Nanobody design against a Kazal-like protein from the stable fly

The target was a Kazal-like domain-containing protein from Stomoxys calcitrans, possibly only part of the full protein. Its site combined helices, strands and connecting loops, and the binder was a nanobody, numbered here sequentially along the chain. All structures and binding effects below were predicted, so experiments might show something different.

Target sequence: MTNLYKPFLLVIFAASVLSASYSSYPSEYDPCLAQRRCSFEEFIVRAVDNNKQCLLFRNDCLFLNEVCARRANNQPALEKVEPEACRCTDICPAIHKPVCGEHGGVYTTFPNSCTMNSMACRQNKSLTKVNRAKCQRKCPDSCPGVYSPVCAEYNGAYSTFSNMCTLNMMSCELDKTFMLAHEGACTETANDNFVSIQ

Starting nanobody: QVQLQESGGGLVQPGGSLRLSCTASESNVEILLVGWYRQISGKERELVARILPPMGLIDYSDSVKGRFTITRDNTKNTVYLQMNSLKRGDTAVYYCNAHVLIDGWYRRIWGQGTQVTVSS

Computed backbone of the complex, before any changes:
């Protein structure tokens, strides 16, 4: 049932039958009839799907676009949640249906949407699904030498990278998802929290 | 200008060993990632082994795991690839590759390559 026709169509139908007098309300505006270009401003929206995976959206506009895309593809609905109800899942199916996620101009290929959303949740950062062609670019060839450190984690090991660019370049180059633990140099600092990854 | 110099390639029989060396032309170069790649004739260049010093992470391709060992000597600014139990399929040009800090930028640089031939 389309939400946009009801008042007009029902009124026309009812008017053709003098015997049916009933209250028709205007159809509620269907936000999925218009395609939107969303701003880059970040006002994170959190939602869960029927698999209870927590999804992070950059803003309400991107959340609405995902709601509409799911409706068009007969996918499970999303329900907004407060930050406290957003639980990150580590269990994803071994389905190979690659997706491209974007954050801060960085594009990363994930094996599937579940894996991408799990990473976004654990990093407390939104990842926006974008056209797969954007992830088929080669890895960046260079990064500025600016010291703006970030602390990254991989398989329980922590290490400081000189900046976010070098972290993303190495993540791309090694085809590994390094998790941003926090901005700034690692306070776990090498000695006590390092786990050798072989 | 920083350059990578490979050495140690050559002809070896199956089951033999070679050690490749890669030395940066300048000392005190900050290295973000360094490793060995190879190009088998008619194929694209592929990873062999690499070291990510910030993480202490060492990667090997599955085809060389257990036979090849990558090591780094910071005092000589040199990276080694010890290749044991060589097979005919290991015949390739081996390239050193590094991401290094040069003139305020982390950039990828390649060596010129060294030929390894495994033949009886």
């Amino acid at each position: 049932m389309t939400n946009l026709y009801k008042p007009f169509l029902l009124v026309i139908f009812a008017a053709s039958v003098l015997s049916a007098s009933y209250s028709s309300y205007p159809s509620e505006y269907d936000p999925c009839l218009a395609q939107r270009r969303c701003s880059f401003e970040e006002f994170i929206v959190r939602a869960v799907d029927n698999n209870k995976q927590c999804l992070l959206f950059r803003n309400d506009c991107l959340f609405l676009n995902e709601v509409c895309a799911r409706r068009a593809n007969n996918q499970p609905a999303l329900e907004k949640v407060e930050p406290e109800a957003c639980r990150c899942t580590d269990i994803c199916p071994a389905i190979h249906k690659p997706v491209c996620g974007e954050h801060g101009g960085v594009y990363t290929t994930f094996p599937n949407s579940c894996t991408m959303n799990s990473m976004a949740c654990r990093q407390n950062k939104s990842l926006t699904k974008v056209n797969r062609a954007k992830c088929q670019r080669k890895c960046p060839d260079s990064c500025p030498g600016v010291y703006s450190p970030v602390c990254a984690e991989y398989n329980g090991a922590y290490s400081t990278f000189s900046n976010m660019c070098t972290l993303n370049m190495m993540s791309c180059e090694l085809d590994k998802t390094f998790m941003l633990a926090h901005e700034g140099a690692c306070t776990e600092t090498a000695n006590d929290n390092f786990v050798s990854i072989q | 200008q920083v350059q990578l110099q490979e050495s140690g390639g050559g002809l070896v029989q199956p089951g033999g060993s070679l050690r490749l060396s890669c030395t940066a032309s300048e000392s005190n170069v900050e290295i973000l990632l360094v490793g060995w790649y190879r190009q088998i004739s008619g194929k694209e260049r592929e990873l062999v082994a690499r070291i990510l010093p910030p993480m202490g992470l060492i990667d090997y391709s599955d085809s060389v795991k257990g036979r090849f060992t990558i090591t780094r000597d910071n005092t000589k600014n040199t990276v080694y690839l010890q290749m044991n139990s060589l097979k005919r399929g290991d015949t390739a040009v081996y390239y050193c590759n590094a991401h290094v800090l040069i003139d305020g930028w982390y950039r990828r640089i390649w060596g010129q390559g060294t030929q390894v031939t495994v033949s009886s």

In the starting model, the binder's CDR1 and CDR2 covered target Met170, Leu174, Phe161 and Phe178, while CDR3 ran alongside target Cys143 to Gly145. Each candidate was built from, and compared with, the best design so far, the incumbent.

1. Ile58→Val in CDR2 and Leu101→Phe in CDR3 gave a predicted loss. Ile58 had only grazed target Ile197 and Gln198, and Leu101 target Gly145. The candidate could not be placed reliably, and such marginal contacts did not explain why.

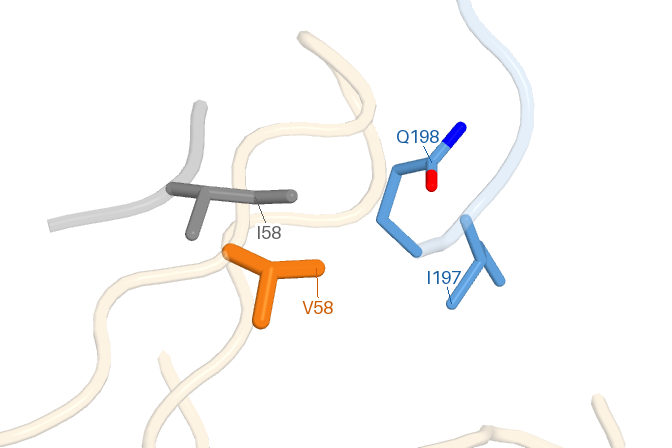
Ile58→Val beside target Ile197 and Gln198, with the old side chain gray, the new one orange and target residues blue. Only one of the repeated predictions is pictured each time, with dashes for its possible hydrogen bonds; a bond that most other predictions lack is treated as absent in the text.

2. With Leu32→Met in CDR1 and Leu101→Ser in CDR3, predicted affinity decreased. Leu32 had rested on target Thr166 and Met170, where a flexible methionine may have fitted less snugly. No dependable binding mode emerged, so the peripheral serine could equally have been responsible.

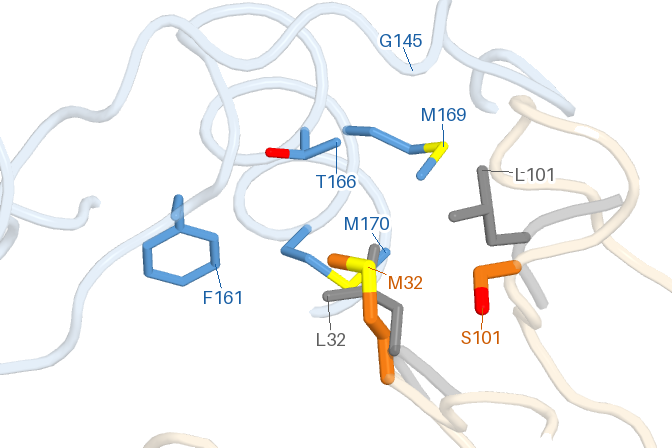
Leu32→Met and Leu101→Ser with target Gly145, Phe161, Thr166, Met169 and Met170.

3. Arg50→Tyr, Pro54→Leu and Leu57→Tyr, all in CDR2, were predicted to be very harmful together. Arg50 had hydrogen-bonded to the backbone of target Glu173, Pro54's backbone to target Ser159, and Leu57 had lain against target Phe178 and Ile197. Two bulky rings may have crowded this surface, but the new arrangement was too uncertain to tell.

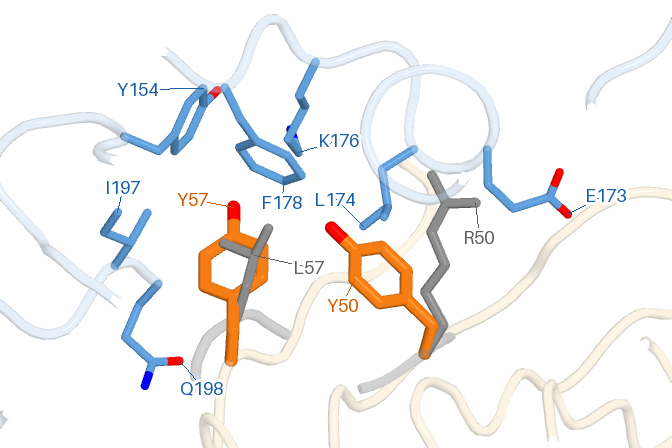
Arg50→Tyr and Leu57→Tyr, overlaid on the earlier pose, near target Tyr154, Glu173, Leu174 and Phe178.

4. The candidate with Leu52→Phe and Met55→Phe in CDR2 was expected to be a stronger binder. Phe52 kept leucine's contacts with target Met170, Leu174 and Phe178 and added Phe161. Phe55 retained methionine's contacts, including target Tyr154, Phe161 and Phe178, and also reached Ala157 and Tyr158. Fuller coverage of this aromatic patch probably outweighed the loss of Pro54's hydrogen bond. Both changes were carried forward.

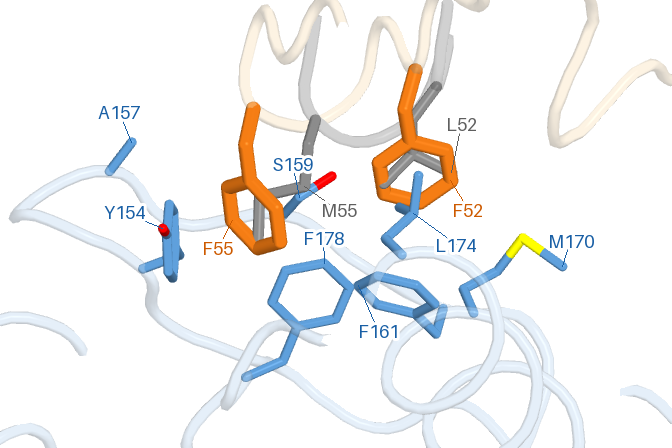
Leu52→Phe and Met55→Phe among target Tyr154, Phe161, Met170, Leu174 and Phe178.

5. Pro53→Phe in CDR2, with His99→Tyr and Arg107→His in CDR3, brought a predicted gain. Tyr99 stayed on target Met169, Met170 and Glu173, and its longer, hydroxyl-tipped side chain added hydrogen bonds to target Arg137 and Glu173. His107 settled on target Met119, whereas arginine had skimmed Asp141 and Ser142. Phe53 brushed target Phe194, where proline had lacked a stable partner. Binder Pro54 regained its hydrogen bond, and Arg108 lost its salt bridge to target Glu173. The changes could not be credited separately, and all entered the incumbent.

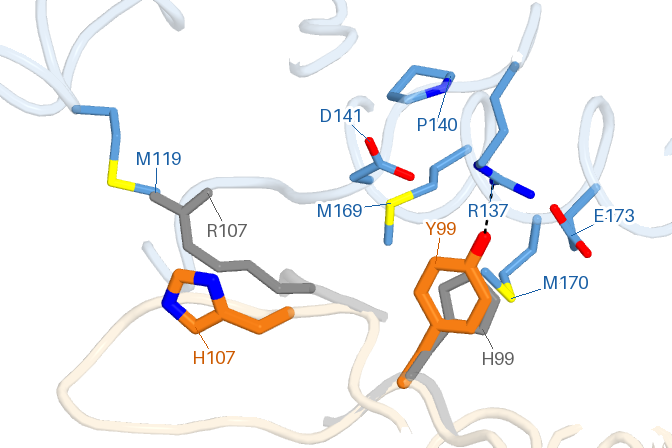
His99→Tyr and Arg107→His near target Met119, Arg137, Met170 and Glu173, with the old binder overlaid on the new pose.

6. Predicted affinity decreased sharply with Arg50→Lys and Leu57→Val in CDR2. Lysine kept the hydrogen bond to target Glu173 and even added a salt bridge, but left target Leu174, as did binder Leu33. The shorter valine touched target Tyr154 and Lys176 without reaching Phe178. The new charge pair apparently could not make up for the lost nonpolar packing.

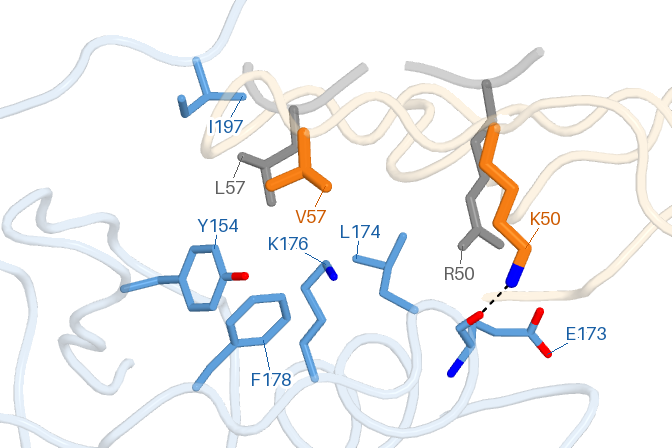
Arg50→Lys and Leu57→Val with target Tyr154, Glu173, Leu174, Lys176 and Phe178.

7. Combining Pro54→Ile, Phe55→Gln and Leu57→Val in CDR2 produced a large predicted loss. The original residues had together covered target Tyr154, Phe161 and Phe178. The model found no convincing placement, plausibly because a polar amide and a shortened side chain suited that oily surface poorly.

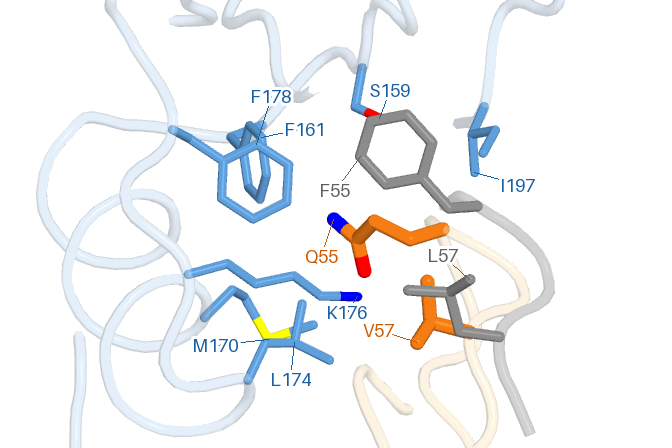
Phe55→Gln and Leu57→Val near target Ser159, Phe161, Leu174 and Phe178.

8. Phe55→Arg in CDR2 and Tyr99→Phe in CDR3 yielded a candidate predicted to bind more weakly. Of the ring's broad footprint, Arg55 retained only target Ser159, suggesting that the aromatic patch disfavored charge. Phe99 remained on the target's helix but, lacking a hydroxyl, lost the hydrogen bonds to Arg137 and Glu173. New polar contacts elsewhere, including binder Asp59 with target Lys176, seemed not to compensate.

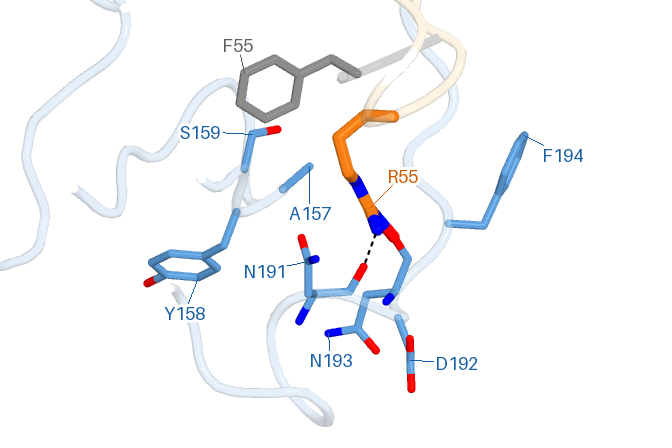
Phe55→Arg beside target Ala157, Tyr158, Ser159 and Phe194.

9. His107→Thr and Arg108→Tyr in CDR3 were predicted to be harmful. Thr107 gave up histidine's contact with target Met119. Arg108, despite lying near the like-charged target Arg137, had packed against it and Asp141 and formed a backbone hydrogen bond with Asp141. Tyrosine only skimmed both, so this end of the loop had probably loosened.

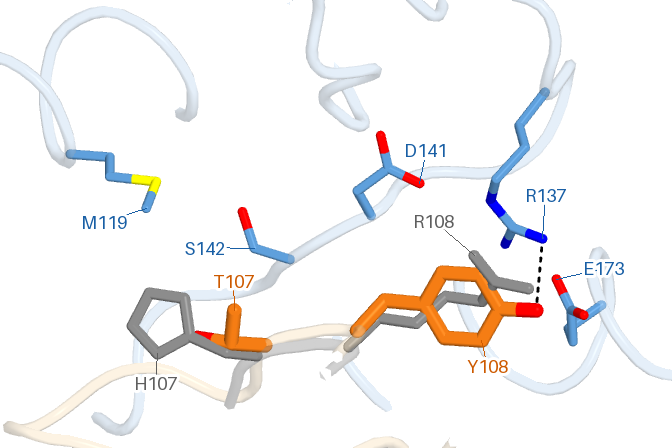
His107→Thr and Arg108→Tyr with target Met119, Arg137, Asp141, Ser142 and Glu173.

10. Leu32→Gln in CDR1 and Arg108→Glu in CDR3 were expected to make a much weaker binder. Polar Gln32 kept only a light touch on target Thr166 and Met170. Glu108 did not pair with target Arg137 and lost the backbone bond to Asp141, perhaps repelled by that aspartate and Glu173. Binder Trp105 and His107 also left target Met119.

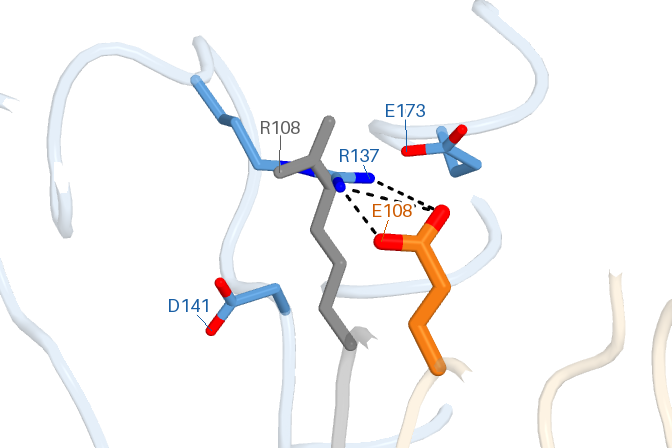
Arg108→Glu near target Arg137, Asp141 and Glu173.

11. Pro54→Leu in CDR2 and Tyr99→Val in CDR3 were together predicted to be harmless, though no better than the incumbent, which stayed. Leu54 reproduced proline's backbone bond to target Ser159 and its contact with Phe161. Val99 kept only target Met170, but binder Arg108 recovered its salt bridge to target Glu173. That may have offset tyrosine's missing hydrogen bonds, which were evidently not indispensable.

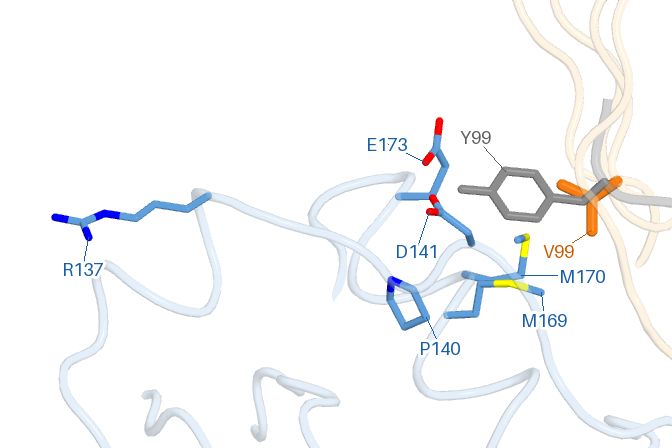
Tyr99→Val with target Arg137, Met169, Met170 and Glu173.

12. After Glu30→Tyr and Leu33→Glu in CDR1 and Phe53→Leu in CDR2, the candidate was predicted to bind far more weakly. Glu30 and Phe53 had been marginal, near target Ser162 and Phe194 respectively, but Leu33 had sat on target Met170 and Leu174. Putting a carboxylate there was the likeliest cause, although no trustworthy complex was available to check.

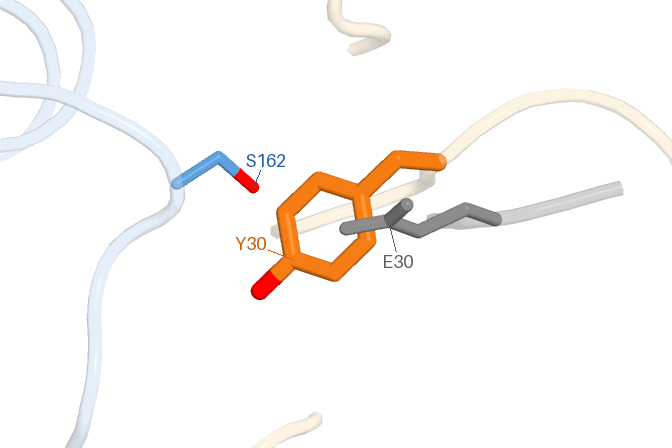
Glu30→Tyr, overlaid on the earlier pose, beside target Ser162.

13. A predicted loss followed Phe55→Met in CDR2 and Trp105→Leu in CDR3. Methionine held target Tyr154 and Phe178 but lost Ala152, Glu153, Ala157 and Phe161. Leu105 touched only target Met119, whereas the indole had also spanned Ser118, Cys143 and Pro144. Both replacements were hydrophobic, so size and shape probably mattered too.

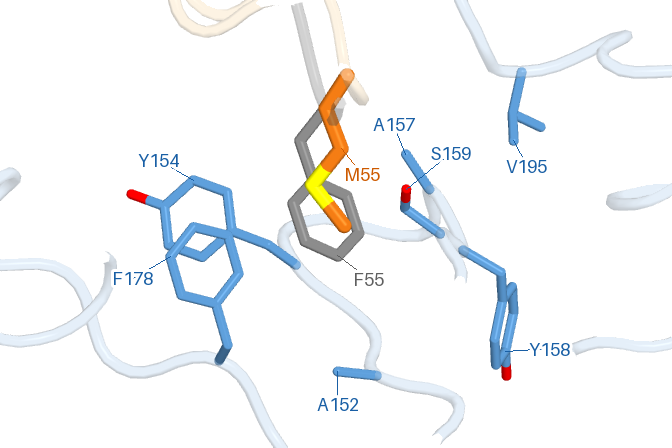
Phe55→Met among target Ala152, Tyr154, Ala157, Tyr158 and Phe178.

14. Phe53→Tyr and Gly56→Ser in CDR2 left predicted affinity essentially unchanged. Tyr53 lost a faint contact with target Phe194, and Ser56 grazed only Val195 where glycine had grazed Phe194 to Ser196. This rim near the target's C-terminus seemed tolerant of added hydroxyls. Neither change was kept.

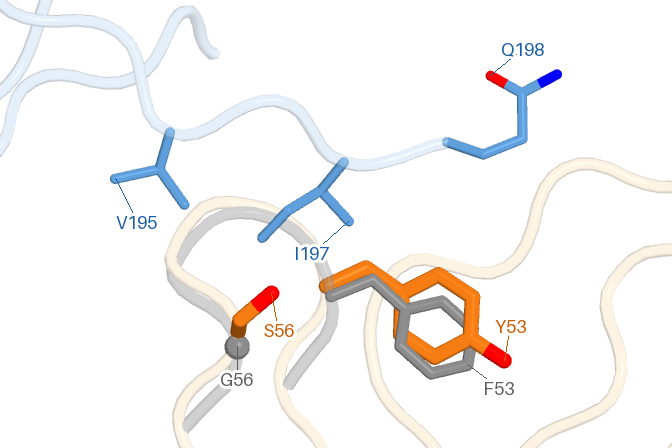
Phe53→Tyr and Gly56→Ser near target Val195, Ile197 and Gln198.

15. With Asn28→Ile in CDR1 and Phe52→Leu in CDR2, the candidate was predicted to bind more tightly. Neither residue at position 28 held on to the target. Leu52 kept target Met170, Leu174 and Phe178, while binder Leu32 took over its contact with Phe161. Phe55 replaced Pro54 as the backbone partner of target Ser159, and His107 left target Met119. The smaller residue may have let the loops settle, though an indirect effect of Ile28 could not be excluded. Both changes were kept.

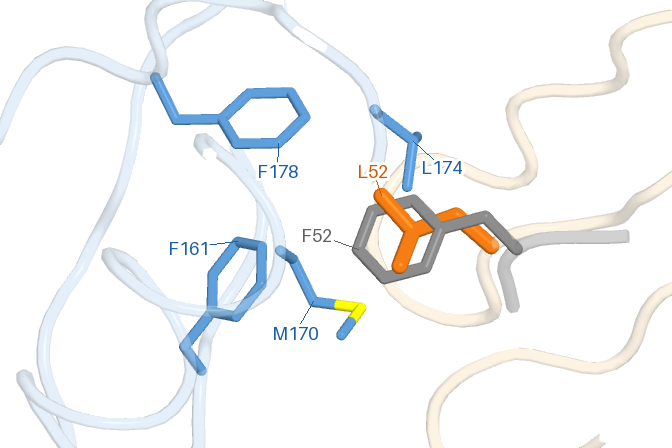
Phe52→Leu with target Phe161, Met170, Leu174 and Phe178.

This last candidate was the best overall, expected to be a much stronger binder than the start, with moderate confidence in its modelled interface. It carried Asn28→Ile, Pro53→Phe, Met55→Phe, His99→Tyr and Arg107→His.

Final nanobody: QVQLQESGGGLVQPGGSLRLSCTASESIVEILLVGWYRQISGKERELVARILFPFGLIDYSDSVKGRFTITRDNTKNTVYLQMNSLKRGDTAVYYCNAYVLIDGWYHRIWGQGTQVTVSS

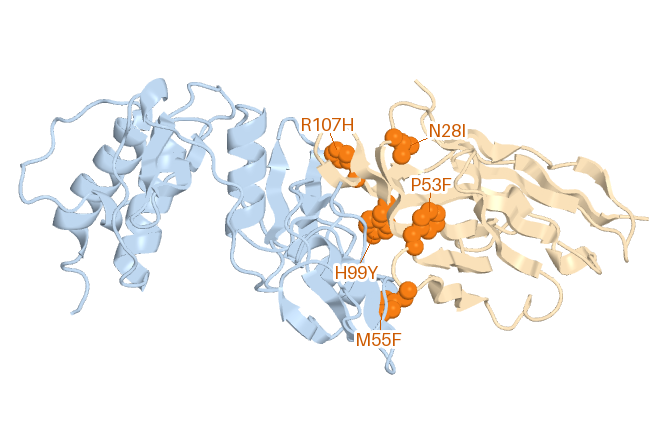
The final complex, with the target pale blue, the binder pale orange and side chains differing from the start as orange spheres.

For this target, the predictions favored continuous nonpolar cover over Phe161, Met170, Leu174 and Phe178, supplied by binder leucines 32, 33, 52 and 57. They also favored a phenyl ring at 55 reaching target Tyr154, and Arg50 combining a hydrogen bond with packing. In CDR3, the preferred arrangement had a broad tryptophan at 105 over target Met119 and Pro144, and Arg108 beside target Asp141. Binder Gly104 and Tyr106, never varied, made backbone bonds to target Gly145 and Cys143. Tyr99 suited target Arg137 and Glu173, although valine was tolerated alongside Leu54.

The predictions argued against polar or charged side chains at 32, 33 and 55, shortening 57 or 105, and replacing the arginines at 50 and 108. Because changes always came in groups, these preferences remain inferences.